Designing a nanobody against an IS200/IS605 transposase

The target, an IS200/IS605 family transposase from Spirochaetales: MASEKNLNRYSAAHAVYNLHYHIVFCPKYRRPVLETLESELRELFEQKAKELNVKIEAMEIMPDHVHLVVLASPAITPQLIVNQMKGYTSHVLRERHDWLRSRLPTLWTRSYYIGSAGVVSQETIMKYIENQKNV

The starting nanobody: QVQLQESGGGLVQAGGSLRLSCAASGISVSTTTAAWYRQTPGKQRERIAIISRSGFTYYVDSVKGRFTISRDDAKNTMYLQMNSLIPEDTAVYYCNLRDTATTTGEDFWGRGTQVTVSS

The target site spans strands bearing His22, Glu60, Met62, His67 and Val69, loops bearing Pro32, Pro63, Asp64 and Val120, and helices bearing Glu35, Glu38, Arg42, Glu46, Gln122, Ile125 and Met126. Numbering is sequential along each chain, with no antibody scheme.

Every structure and binding verdict here is computed, not measured. Each design makes swaps in the template, the best nanobody so far.

Would I50F with G55M bind better or worse than the template? In CDR2, Ile50 rests on target Met62 and Pro63, and the Gly55 backbone hydrogen-bonds to target Gln122.

Prediction: Worse. The model cannot place this design reliably. Either larger side chain may crowd the interface.

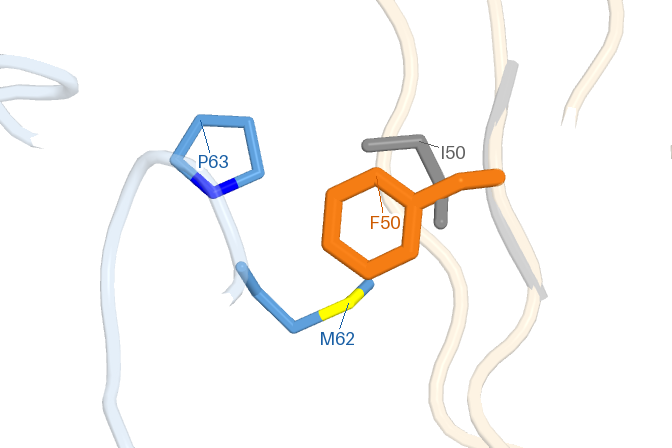
I50F overlaid on the template's pose near target Met62 and Pro63, with the old side chain gray, the new one orange and target residues blue. The close-ups each come from a single predicted structure, whose polar contacts are dashed; only those that persist from model to model count as bonds in the text.

Is G55Y with Y58I a stronger binder, a weaker one, or no change? Gly55 bonds to target Gln122, while Tyr58, also in CDR2, covers target Pro32, Pro63 and Asp64.

Prediction: Weaker. No dependable pose emerges. Added bulk at 55 or the lost ring at 58 could be responsible.

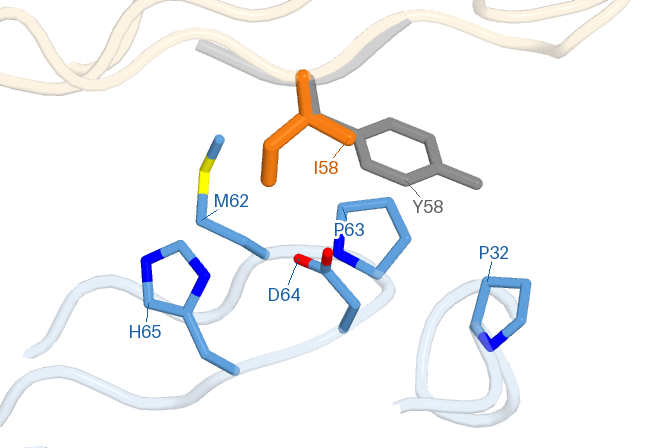
Y58I overlaid on the template's pose near target Pro32, Pro63 and Asp64.

Could you check whether Y58K with T103E makes a better binder? Tyr58 lies on the target's loops, and CDR3's Thr103 hydrogen-bonds to target Glu46 and touches target Ile56.

Prediction: No, a poorer one, with an uncertain pose. Lysine lacks a flat face for the prolines, and glutamate may repel target Glu46.

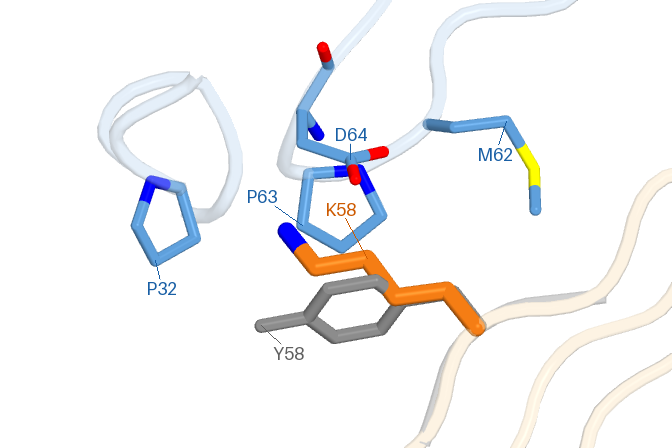
Y58K overlaid on the template's pose near target Pro32, Pro63 and Asp64.

What would you expect A101R with G105A to do to binding? In CDR3, Ala101 grazes target Glu57 and Gly105 grazes target Arg42.

Prediction: Probably strengthen it, so this becomes the template. Ala105 packs against target Arg42, Arg101 finds no lasting partner, and Thr103 loses its hydrogen bond and its contact with target Ile56. The added methyl may fill a gap, though neither swap is tested alone.

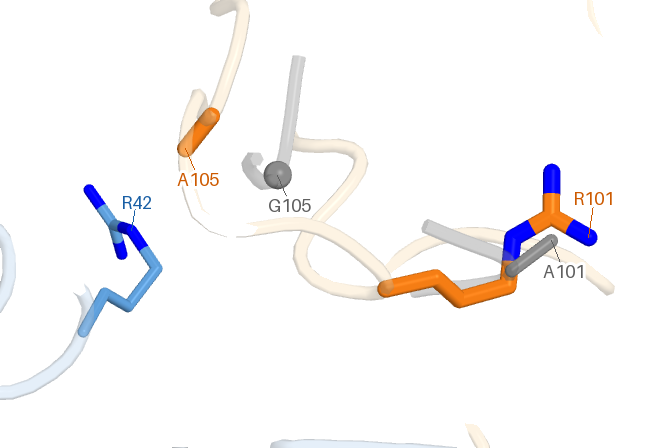
G105A and A101R, shown with target Arg42.

Would T103E alone improve our hit? The template's Thr103 now simply leans on target Glu46.

Prediction: No, a large setback. The pose becomes unreliable, plausibly because two negative charges would meet.

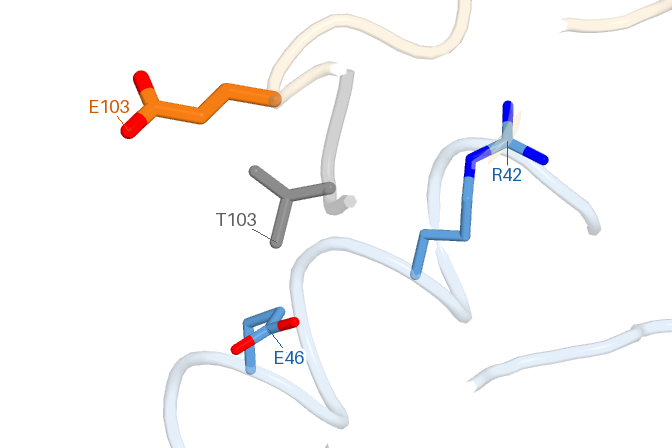
T103E overlaid on the template's pose near target Arg42 and Glu46.

Would S52R with A105F bind better or worse? CDR2's Ser52 touches and hydrogen-bonds to target Glu60, and Ala105 sits against target Arg42.

Prediction: Far worse. The model settles on no trustworthy arrangement. Arginine could in principle pair with glutamate, but either new side chain may be too big.

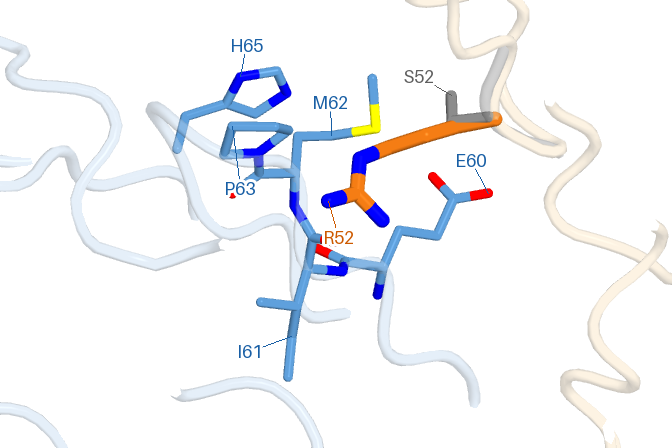
S52R overlaid on the template's pose near target Glu60, Met62 and His65.

Where does S54A with R98F belong: stronger, weaker or unchanged? CDR2's Ser54 hydrogen-bonds to target Glu60 and Gln122, and CDR3's Arg98 forms a salt bridge with target Glu38.

Prediction: Much weaker, with no clear pose. The swaps remove a hydroxyl and a positive charge, and either loss could matter against these acidic partners.

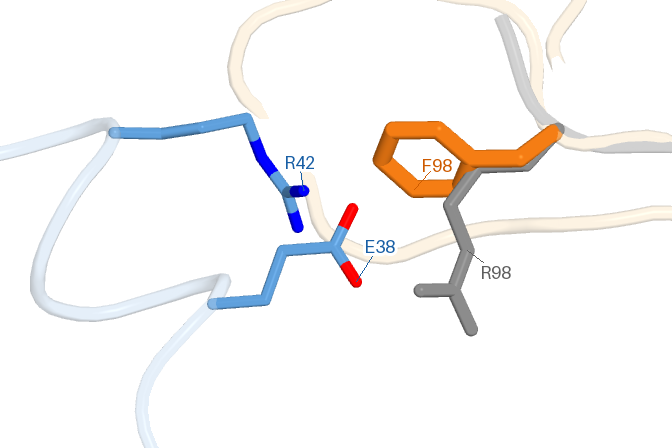
R98F overlaid on the template's pose near target Glu38 and Arg42.

Is the V29F with T103V version the better binder? CDR1's Val29 has no regular contact with the target, while Thr103 touches target Glu46.

Prediction: Yes, and both swaps carry forward. Phe29 makes no stable contact either, and Val103 keeps the packing. Nearby, the nanobody's Thr100 gains a backbone-to-backbone hydrogen bond with target Met59 and packs on target Glu60. The loops may sit more favorably, through either swap.

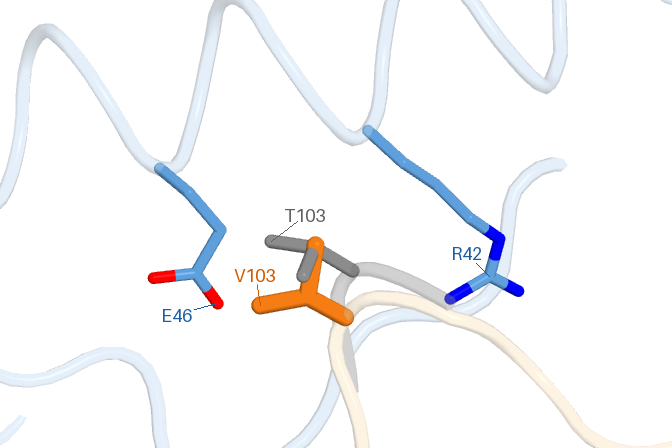
T103V beside target Arg42 and Glu46.

What, if anything, would S54W do to binding strength? In this template, Ser54 makes a backbone hydrogen bond to target Gln122.

Prediction: Probably strengthen it greatly, making this the template. Trp54 spreads across target His22, Glu60, His67, Val69 and Val120. The nanobody's Ser52 regains a hydrogen bond to target Glu60, while Arg53 stops packing there. The broad indole ring likely buries a partly nonpolar patch that serine leaves uncovered.

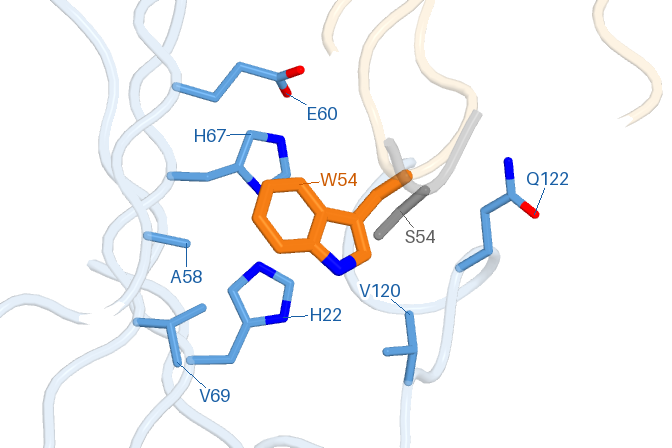
S54W among target His22, Glu60, His67, Val69 and Val120.

Would moving to T33V with R53K be an improvement? CDR1's Thr33 touches and hydrogen-bonds to target Glu60, which also bonds to the backbone of CDR2's Arg53.

Prediction: No, a major setback. Val33 keeps the packing but cannot make the hydrogen bond, while Lys53 keeps the backbone bond and adds packing. Trp54 loses target His22, and Thr100 loses its bond to target Met59. The missing hydroxyl is a plausible cause, though lysine may contribute.

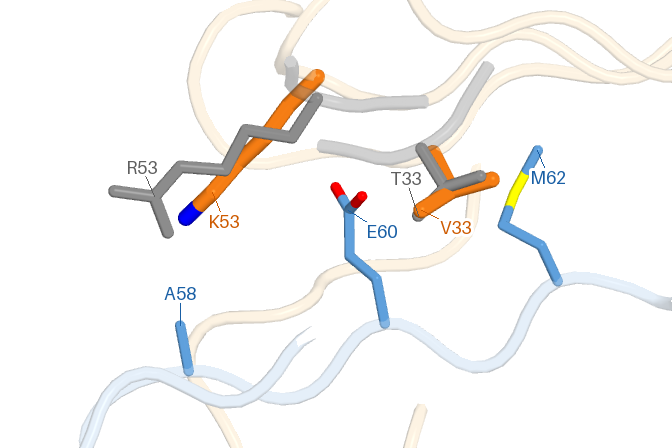
T33V and R53K around target Glu60.

Would W54F with Y58I bind better or worse? Trp54 covers the patch around target His22 and Val69, and Tyr58 covers target Pro32, Pro63 and Asp64.

Prediction: Far worse. Phe54 keeps only the two histidines from that patch, adding a backbone bond to target Gln122. Ile58 touches target Met62 and Pro63 but loses Pro32 and Asp64. Both smaller side chains probably bury less surface.

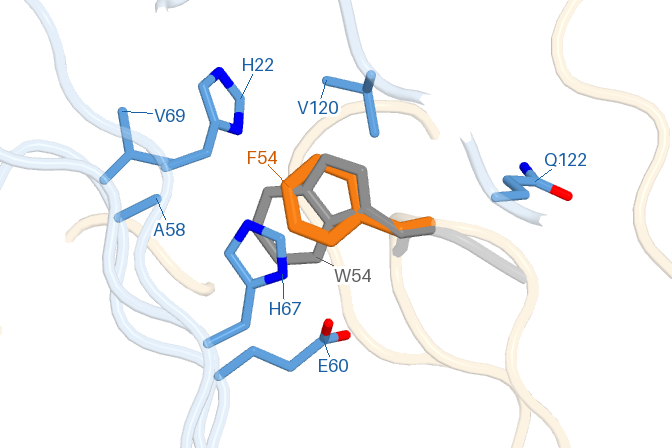
W54F near target His22, His67, Val69 and Val120.

Does T33D count as stronger, weaker or no change? Thr33 lies against target Glu60 and hydrogen-bonds to it.

Prediction: Much weaker. Asp33 still touches that glutamate, but likely repulsion replaces the hydrogen bond. The nanobody's Phe56 and Thr100 also lose packing, and its Arg98 sits near the like-charged target Arg42.

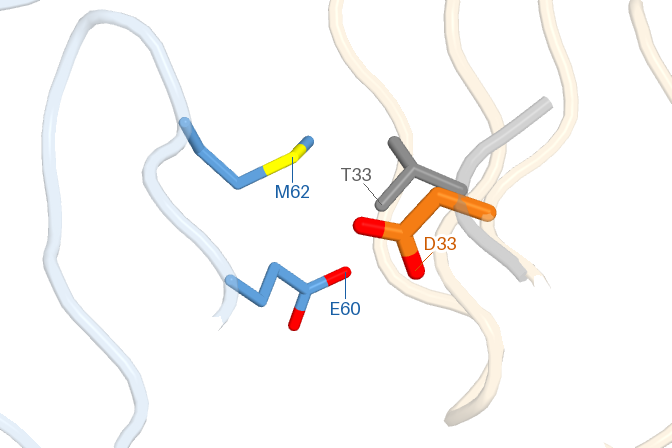
T33D beside target Glu60 and Met62.

Could you tell me whether S52D gives a better binder? Ser52 hydrogen-bonds to target Glu60 and rests on target Met62.

Prediction: No, a far poorer one. Asp52 bonds to target His67 instead. Thr100 gains contacts with target Arg42 and Glu60 but loses its bond to Met59, while Thr33 loses its packing and Arg53 its backbone bond. A second acid probably unsettles the network around target Glu60.

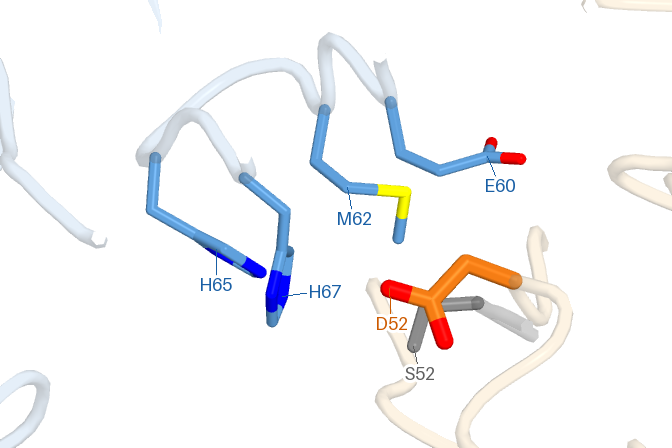
S52D among target Glu60, Met62, His65 and His67.

How would you expect R53Y with A105Q to affect binding? The Arg53 backbone bonds to target Glu60, and Ala105 meets target Arg42.

Prediction: Probably weaken it sharply. Tyr53 keeps the backbone bond, and Gln105 keeps its packing while adding hydrogen bonds to target Glu38 and Arg42. Framework Arg47 stops packing on target Glu35. These contacts do not explain so large a drop.

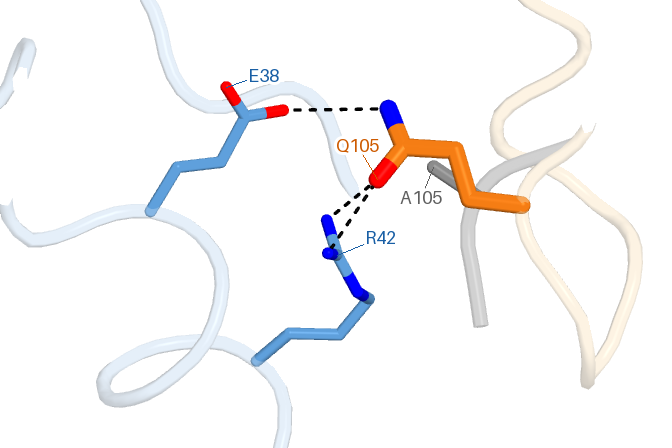
A105Q beside target Glu38 and Arg42.

Would R53S with G55L improve our hit? Arg53 holds target Glu60 through its backbone, and Gly55 only brushes target Gln122.

Prediction: No, a setback. Ser53 adds a side-chain hydrogen bond to target Glu60, and Leu55 gains nothing. Thr33 and Trp54 stop packing on that glutamate, and Ser52 loses its bond to it. Either swap may shift CDR2.

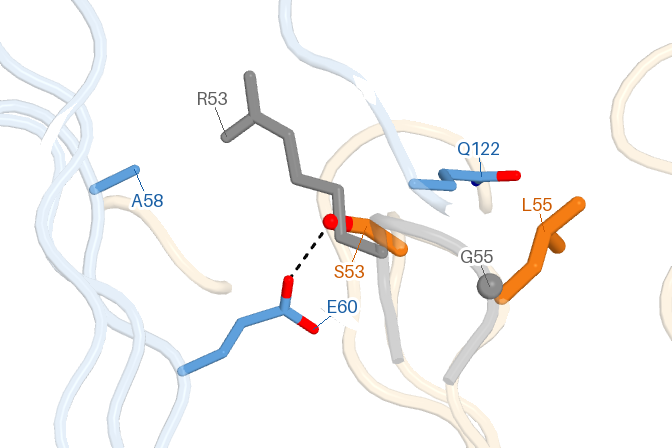
R53S and G55L near target Ala58, Glu60 and Gln122.

The best design carries V29F, S54W, A101R, T103V and G105A. It has a confidently modelled interface and is predicted to bind far better than the start.

Its sequence: QVQLQESGGGLVQAGGSLRLSCAASGISFSTTTAAWYRQTPGKQRERIAIISRWGFTYYVDSVKGRFTISRDDAKNTMYLQMNSLIPEDTAVYYCNLRDTRTVTAEDFWGRGTQVTVSS

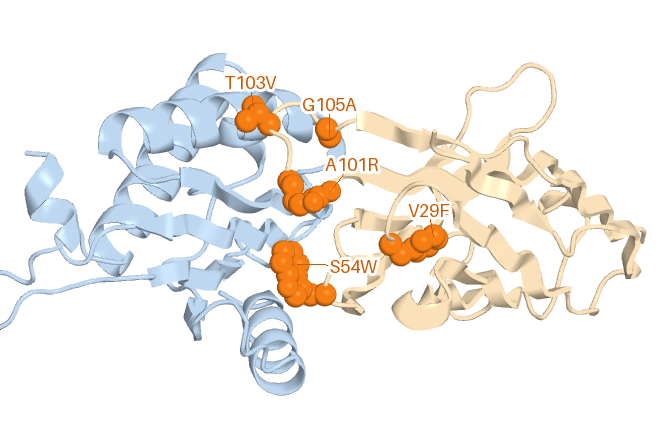
The final complex, with the target pale blue, the nanobody pale orange and side chains that differ from the start as orange spheres.

What does this target want from a binder? The predictions favor a broad aromatic at nanobody position 54, where tryptophan gives the clearest gain, and small hydroxyl side chains at 33 and 52 to bond with target Glu60. They also favor keeping the nanobody's Ile50, Phe56 and Tyr58 as packing surfaces, its Arg47 and Arg98 opposite target Glu35 and Glu38, and its Thr100 backbone paired with target Met59, although none of these is tested alone.

Small, uncharged side chains appear to suit nanobody positions 103 and 105. Acids at 33, 52 and 103, each near a target glutamate, are the clearest things to avoid. Every design replacing the nanobody's Arg53 or Gly55 is also predicted to bind more weakly, but always alongside another swap, so keeping those two is more tentative advice.